A tryptophan sits on a strand of the target, a tail fiber protein, in a site that mixes nonpolar side chains with lysines and polar loops. What should a 71-residue minibinder offer such a surface?

Target sequence: MAKYLDLTGLKYFITKRIGKTDISKIGDGTCTGAISALNQSLGNKDWKQKTSTTTRKDWYRLSGDYIEEIGFISFNSIDISVGLGYTYYNKGQPYGLVLANKFSEIYTVQIQPMCNSTIMTSTIATIDVAKGVAKYWLGAATTGKFNLTIMYHVFGKK

Starting binder: SEIVAFNYDDDDGILKLQLDSGETLKIEVDEDVNKYEVEIDGEPVIVYVERDEDDGFLYVRASNSPYPFPN

A model of the two together, with the target as the first chain:
């Protein structure tokens, strides 16, 4: 039987071509198993963008059947002027968060206004999954026209 | 130029379409009409306006896209 690799040759190959770093706790501990585990982990961390403008940026990632989308949208001169009980809310229609991704189901929508001139709240009015729109009201304890950015997080199923 | 947003006040019935050029187009909304033609850059653009019967809110889109404009 011909010998193709002896112990000296194997030690040389390991030292010079593979290395001595301990990978025994990554994946199954083989080189190809560890590479596969790391590649899968890196894939799960990939964020992608569909919108990157001066007023809107979004990011999303996929995990199996699920989509996570985050972003922010900037507004100028939001008109808070309609009284309701102890608060005021925006004039006209509710604002529409038009999602960058198409969801078959939406489990949560979180919308946080960032406004440095008044305390501002948001209230989800309705979520239309088929149209990809979450409608929301903006409210404040005072009337006025305000600049703000909403920050949002949406989780659901593709 | 493209439509990027809308604004609507039930008090005056005027739909305002915001263009990315900074221009605003105005449409007087008639509750019996859900299809409107506007001119953008010399070309006709069809805009659909639908009031959803369940939530009572307006959904506004161009005919060449299934995605509504934000308020």
């Amino acid at each position: 039987m011909a010998k193709y690799l002896d112990l000296t040759g194997l030690k040389y190959f390991i030292t010079k071509r593979i290395g001595k770093t301990d990978i025994s706790k990554i994946g199954d501990g083989t080189c190809t198993g560890a590479i596969s585990a790391l590649n899968q982990s890196l894939g799960n961390k990939d964020w992608k963008q569909k919108t990157s403008t001066t007023t809107r940026k979004d990011w999303y990632r996929l995990s199996g059947d699920y989509i996570e989308e985050i972003g922010f949208i900037s507004f100028n001169s939001i008109d808070i002027s309609v009284g309701l009980g102890y608060t005021y809310y925006n004039k006209g229609q509710p604002y529409g968060l038009v999602l960058a991704n198409k969801f078959s189901e939406i489990y949560t929508v979180q919308i946080q206004p960032m406004c440095n001139s008044t305390i501002m709240t948001s209230t989800i009015a309705t979520i239309d999954v088929a149209k990809g729109v979450a409608k929301y009201w903006l409210g404040a304890a005072t009337t006025g026209k305000f600049n703000l950015t909403i920050m949002y997080h949406v989780f659901g199923k593709k | 130029s493209e439509i990027v947003a809308f604004n609507y006040d039930d008090d005056d019935g005027i739909l305002k379409l915001q263009l990315d050029s900074g221009e605003t187009l105005k449409i007087e909304v008639d509750e019996d009409v859900n299809k409107y033609e506007v001119e953008i850059d010399g070309e006709p653009v069809i805009v659909y306006v639908e009031r959803d019967e369940d939530d009572g809110f307006l959904y506004v889109r161009a005919s060449n896209s299934p995605y509504p404009f934000p308020n």

Every structure and outcome here comes from a structural model, so the effects are plausible predictions that no experiment has checked.

That tryptophan is Trp137. At the start, the binder's Phe57 lies against it, the binder's first strand meets the target's Lys91 and Gln93, and its tail reaches Tyr95 and Val98. Each mutant is compared with the working design, the best so far.

## Positions 8 and 10

What happens with Y8H and D10R? The mutant ranks far lower. Binder Tyr8 packed against target Gln93, which Asp10 only grazed, and the model now finds no reliable placement. A smaller ring or a positive charge near target Lys91 could be responsible.

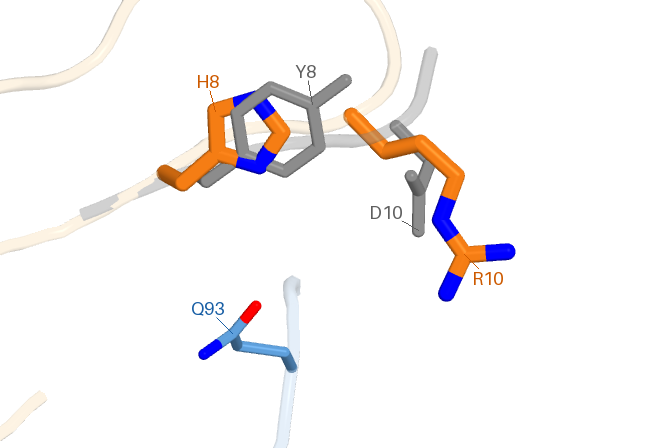
Y8H and D10R beside Gln93, with old side chains gray, new ones orange and target residues blue. Here and below, any dashes link polar atoms that lie close in one sampled model; the text follows the consensus of the predictions, so the two can differ.

## Positions 57 and 71

Can the binder take F57D with N71S? The calculation strongly disfavors the pair, and docking becomes uncertain. Phe57 covered target Pro94, Ala125, Thr126, Lys135 and Trp137, while Asn71 hydrogen-bonded to the backbone of target Gln93 and Pro94. Aspartate seems a poor cover for that largely nonpolar patch, though the shorter serine may contribute.

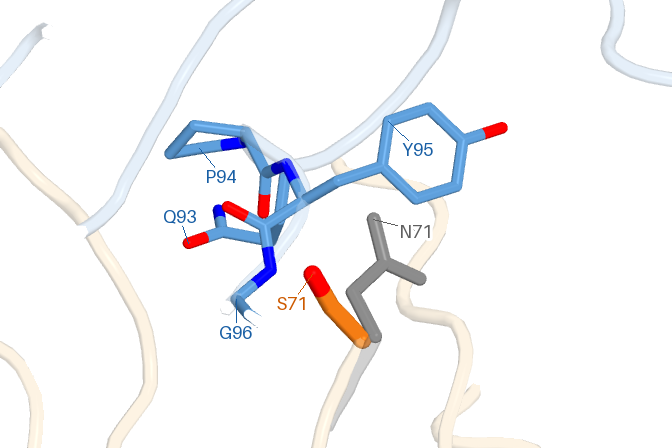
N71S laid onto the earlier pose, near target Gln93, Pro94 and Tyr95.

## Positions 55, 57 and 71

What about D55N, F57I and N71L? The ranking is essentially unchanged. The binder docks differently: positions 55 and 57 lose steady contact, including with target Thr126, and Leu71 makes a backbone hydrogen bond to target Lys135. A similar rank can therefore hide a different interface.

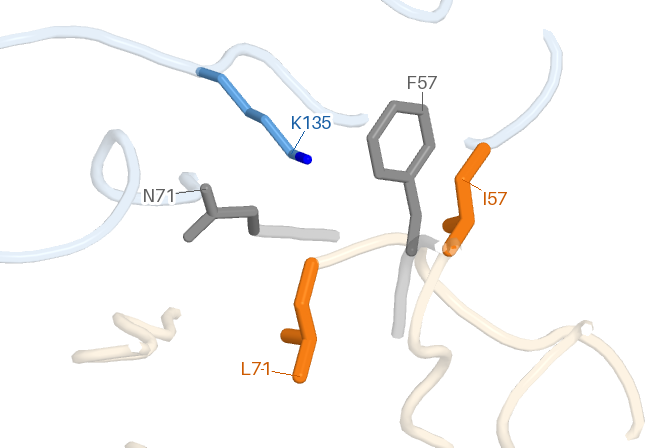
N71L and F57I near target Lys135, with the old binder laid onto the new pose.

## Tyrosine and two prolines

How do Y8F, P68L and P70R fare? This mutant is far inferior by the score, with no dependable pose. In the binder's tail, Pro68 rested on target Lys131 and Val133, and Pro70 on Val98. Replacing prolines may loosen the tail, but Tyr8, beside target Gln93, also loses its hydroxyl.

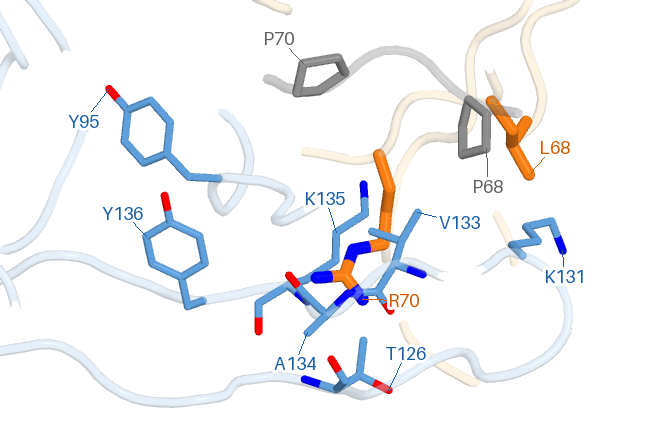
P68L and P70R laid onto the earlier pose, near target Tyr95, Lys131 and Val133.

## Lysine and histidines

Do Y8K, D10H and N71H suit the site? Together they rank lower, and the binder's placement is doubtful. All three original residues lay at target Gln93, Asp10 only marginally. Lysine lacks tyrosine's flat packing face, and histidine may not reproduce Asn71's hydrogen bonds, but neither explanation is isolated.

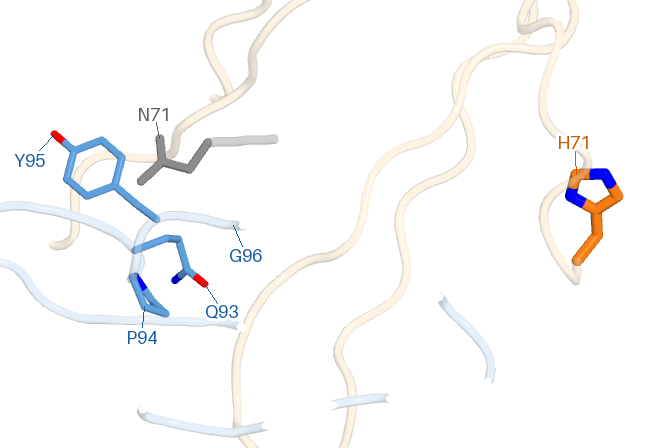
N71H laid onto the earlier pose, beside target Gln93 through Gly96.

## Positions 6, 9 and 50

What follows from F6M, D9S and E50R? The mutant is heavily disfavored by the calculation and has no convincing pose. Phe6 packed on target Gln93, Asp9 formed a salt bridge with target Lys91, and Glu50 brushed target Lys131. Removing acids and adding arginine near lysines plausibly spoils the charge match.

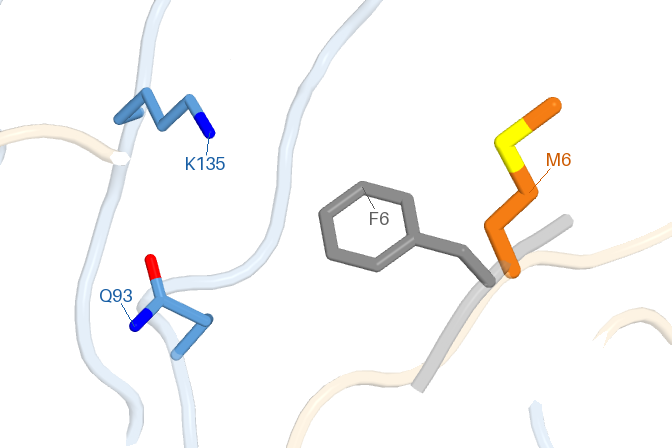
F6M laid onto the earlier pose, near target Gln93 and Lys135.

## Positions 26 and 57

Where do K26E and F57G leave the design? It ranks much lower, without a trustworthy placement. Lys26, on the binder's third strand, had no steady target contact. The likelier cause is glycine, which leaves no side chain to cover target Pro94 and Trp137 and may weaken the binder's own strand.

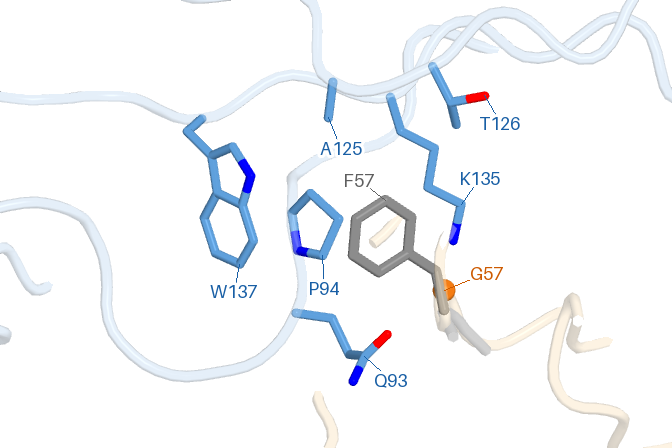
F57G laid onto the earlier pose, facing target Pro94, Lys135 and Trp137.

## Positions 7 and 26

And K26E alongside N7Q? This mutant ranks far higher and becomes the working design, with both mutations carried forward. Asn7 had no steady partner. Gln7, one methylene longer, hydrogen-bonds to the backbone of target Lys91 and Gln93 and packs on Tyr95.

The pose shifts too. Binder Val4 pairs backbones with target Val98 and packs on Arg56, and binder Ala5 meets target Phe75, while Phe6 leaves target Gln93. The first strand appears to settle along the target's strand. Glu26 still has no steady contact, but an indirect contribution is possible. Its presence here also points to F57G as the previous mutant's problem.

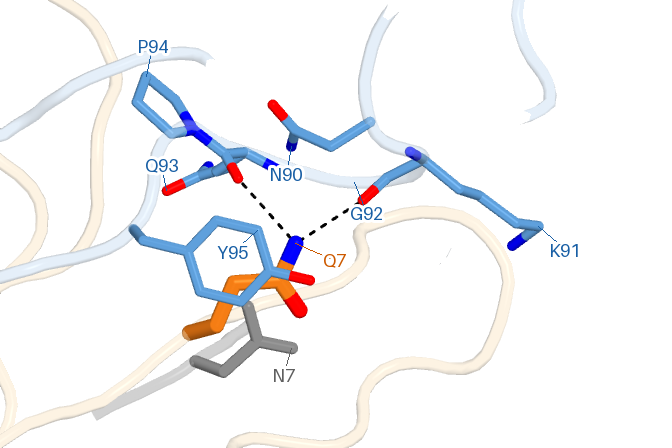
N7Q beside target Lys91, Gln93 and Tyr95, with the old binder laid onto the new pose.

## Positions 7, 57 and 67

What do Q7V, F57L and Y67S do? The score hardly moves, and the working design stays. Val7 keeps the packing on target Tyr95 without the hydrogen bonds, Leu57 keeps target Pro94 but loses Thr126, and Ser67 gives up tyrosine's hold on target Asn101. The contacts do not explain this tolerance, which cautions against crediting Gln7's hydrogen bonds alone for the earlier gain.

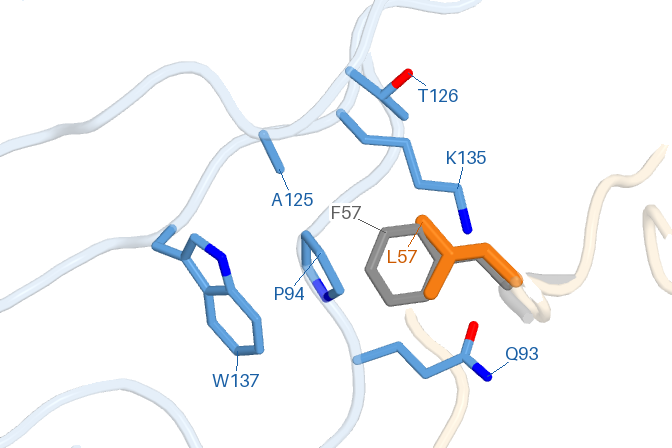
F57L among target Gln93, Pro94, Thr126 and Lys135.

## Positions 3, 57 and 67

How does the calculation treat I3M, F57H and Y67R? It disfavors them sharply. Met3 only skims target Val98, as isoleucine did, and His57 loses target Thr126. Arg67 adds a hydrogen bond to the backbone of target Leu99 but no longer packs on Lys131 or Gly132. Leucine also lost Thr126, so histidine's polarity or arginine's charge beside target Lys102 may matter more.

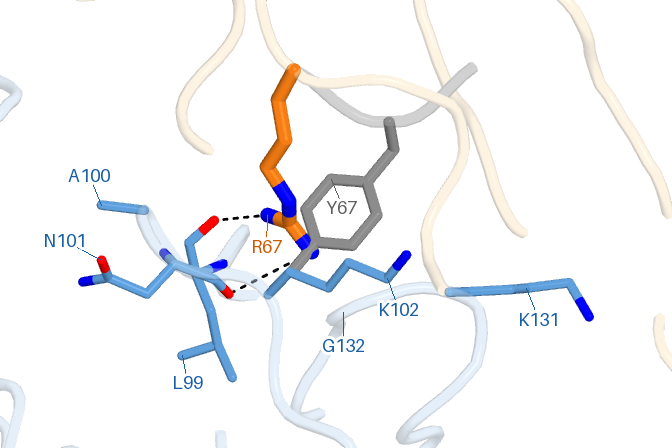
Y67R near target Leu99, Asn101 and Lys102, with the old binder laid onto the new pose.

## Positions 20, 57 and 66

What comes of D20S, F57W and P66K? The mutant is superior by the score, and all three mutations enter the working design. Trp57 keeps phenylalanine's contacts and extends to target Ala125 and Trp137, as suits a broader ring on a nonpolar patch.

Lys66 makes a backbone hydrogen bond to target Lys50, where proline had no steady partner, and binder Glu2 gains a salt bridge to that lysine. Ser20 keeps a backbone bond to target Thr53 but sheds aspartate's other contacts. Tryptophan is an attractive explanation, though the credit belongs to the set.

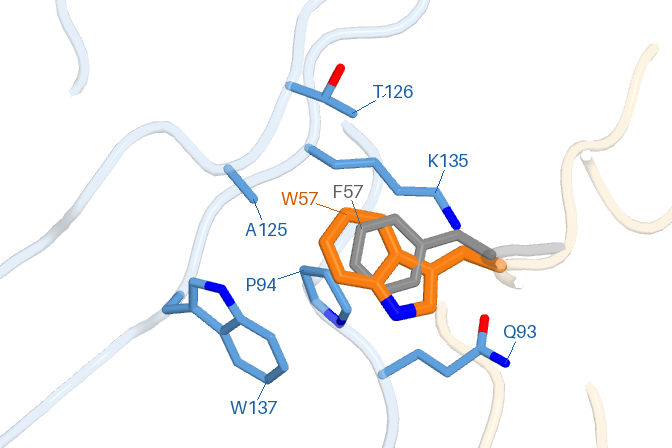
F57W among target Pro94, Ala125, Lys135 and Trp137.

## Positions 5, 6 and 71

Is there room for A5Y, F6L and N71D? The mutant ranks far lower and cannot be placed with confidence. Ala5 sat against target Phe75, where tyrosine may be too bulky. Phe6 paired backbones with target Gly96 and covered Val98, Val133 and Lys135, a span leucine may not fill. Asn71 made only glancing contact with target Lys158.

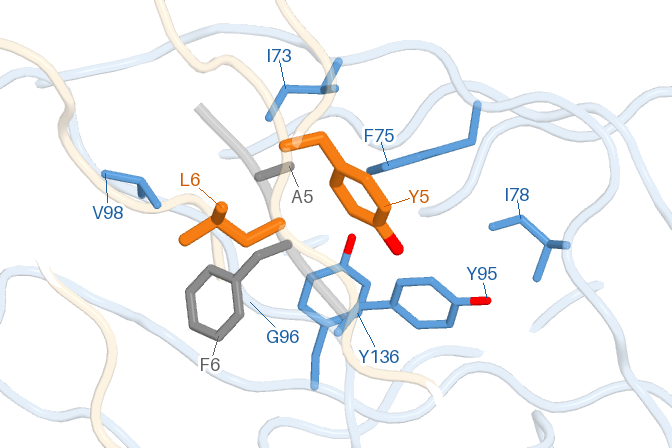
F6L and A5Y laid onto the earlier pose, near target Phe75, Gly96 and Val98.

## Two loop residues

What is the effect of I3Q and S20G? By the score the pair is greatly inferior, and the pose becomes unreliable. Ile3 hardly reached target Val98, and Ser20's bond to target Thr53 involved backbone. These light contacts do not explain the drop, although glycine might loosen its loop.

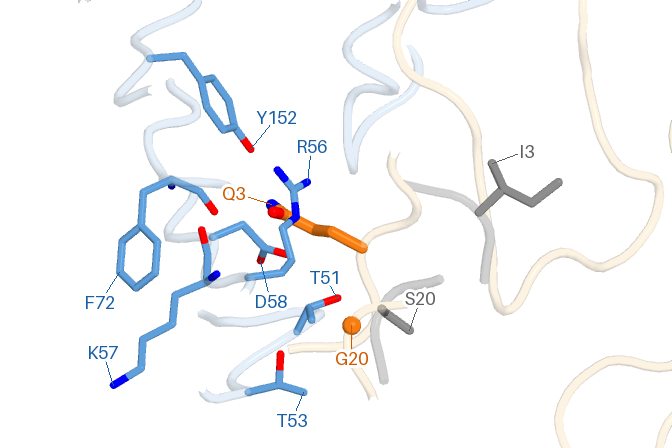
S20G and I3Q laid onto the earlier pose, near target Thr51, Thr53 and Arg56.

## Positions 20 and 57

How do S20L and W57Y compare? They rank lower. Leu20 adds packing on target Thr51, Thr53 and Arg56, but Tyr57 falls short of target Ala125 and Trp137. The links from binder Glu2 and Lys66 to target Lys50 also disappear. Extra packing at position 20 apparently cannot offset these losses.

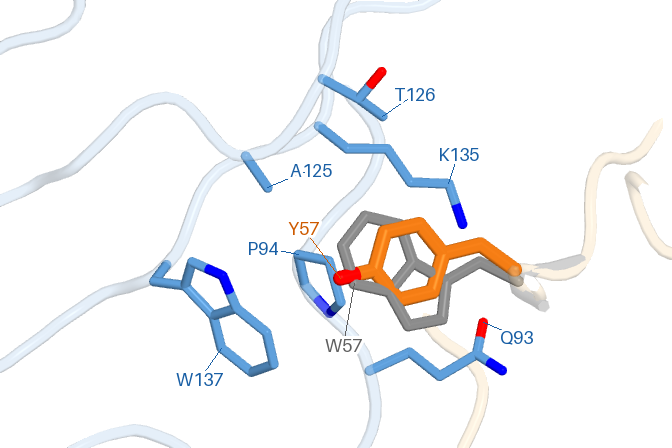
W57Y facing target Pro94, Ala125 and Trp137.

## Positions 6 and 51

Are F6I and R51K interchangeable with the originals? The calculation disfavors this mutant by a wide margin. Ile6 preserves the backbone pairing with target Gly96 but loses Val98, Val133 and Lys135, and the links to target Lys50 go too. Arg51 had only brushed target Gln93. Since mutants with leucine or methionine at 6 also fell, the aromatic ring probably matters, though it never changes alone.

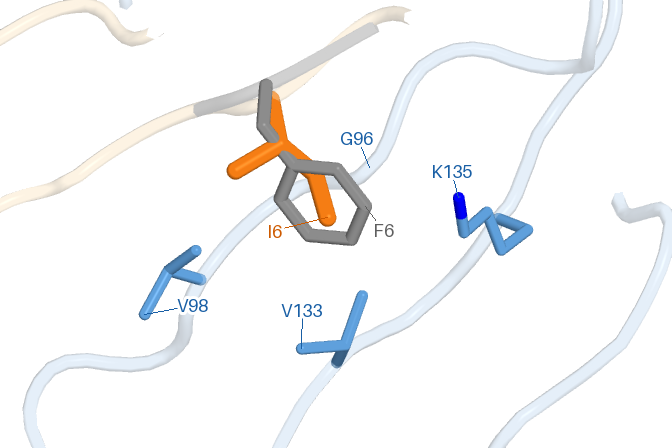
F6I beside target Gly96, Val98, Val133 and Lys135.

## Positions 52, 68 and 69

What do D52Y, P68A and F69L bring? The result is a far lower rank. Tyr52 replaces a like-charge approach to target Asp128 with hydrogen bonds to Asp128 and Lys131. However, Pro68 had packed on target Tyr60 and Asn101, and Phe69 on Tyr60, Arg61, Leu62 and Ile67, and neither replacement holds a steady contact. Releasing the tail seems to outweigh the local repair.

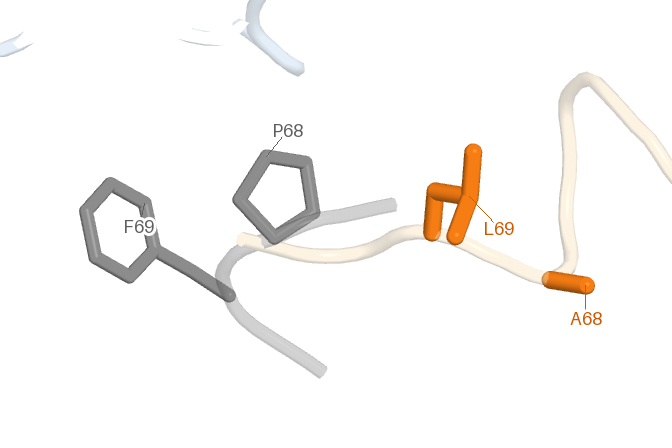
F69L and P68A, with the old binder laid onto the new pose and no target residue close enough to draw.

## Positions 4, 8 and 20

Where do V4T, Y8E and S20F land? They are markedly inferior by the score. Thr4 still touches target Arg56 but loses the backbone pairing with Val98. Phe20 trades the bond to target Thr53 for packing on Thr51, while Glu8 retains tyrosine's contacts with target Gln93. The lost backbone bonds are a plausible cause.

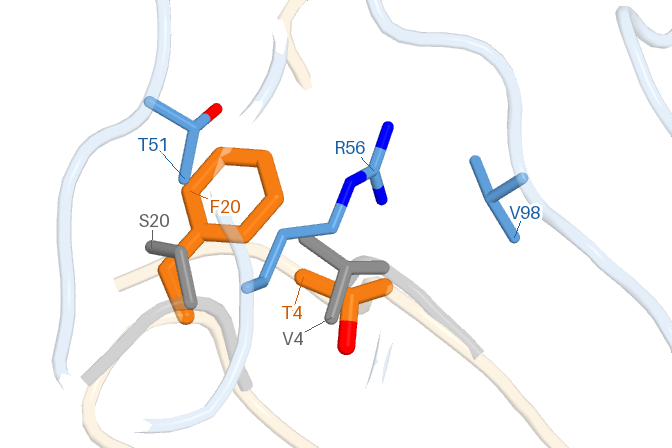
V4T and S20F near target Thr51, Arg56 and Val98.

## Positions 56 and 67

What happens with G56N and Y67L? The mutant ranks lower. Asn56 gains a backbone hydrogen bond to target Gln93, but Leu67 gives up tyrosine's packing on target Asn101 and Lys102. Binder Glu2, Asp10 and Asp11 lose polar contacts, although Asp12 picks up target Lys91. An earlier mutant tolerated serine at 67, so the missing ring may not be the whole explanation.

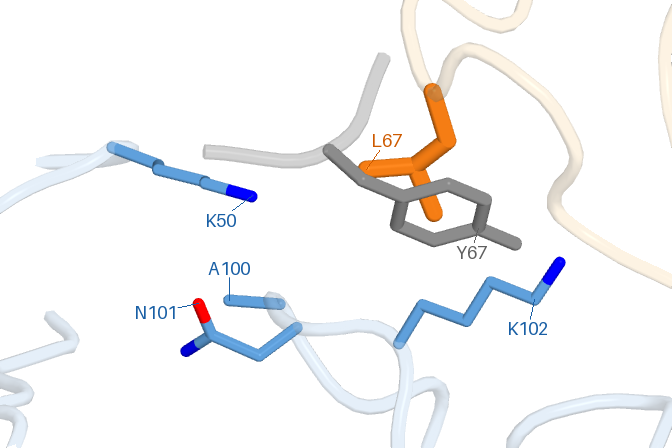
Y67L near target Lys50, Ala100, Asn101 and Lys102.

## What the target asks for

The best design carries N7Q, D20S, K26E, F57W and P66K. It ranks far higher than the start, and its interface is predicted with confidence.

Final binder: SEIVAFQYDDDDGILKLQLSSGETLEIEVDEDVNKYEVEIDGEPVIVYVERDEDDGWLYVRASNSKYPFPN

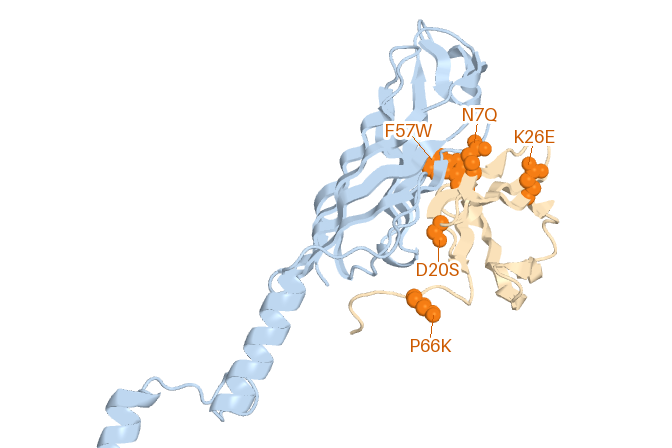
The final complex, with the target pale blue, the binder pale orange and side chains that differ from the start as orange spheres.

The predictions favor a first strand in which binder Val4, Phe6 and Tyr8 pair backbones with target Val98, Gly96 and Gln93. Along it, they favor a small residue at 5 against target Phe75, an aromatic ring at 6, and glutamine or perhaps valine at 7 against target Tyr95.

They also favor tryptophan at binder position 57, spanning target Pro94 to Trp137, Pro68 and Phe69 against target Tyr60, and a small polar residue at 20. Acids at binder positions 2, 9, 11 and 50 complement target Lys50, Lys91 and Lys131.

The changes to avoid, judging from mutants that each combine several mutations, are glycine or polar replacements at 57, nonaromatic residues at 6, bulk at 5 or 20, smaller side chains at 68 and 69, and new positive charge near target Lys91 or Lys131.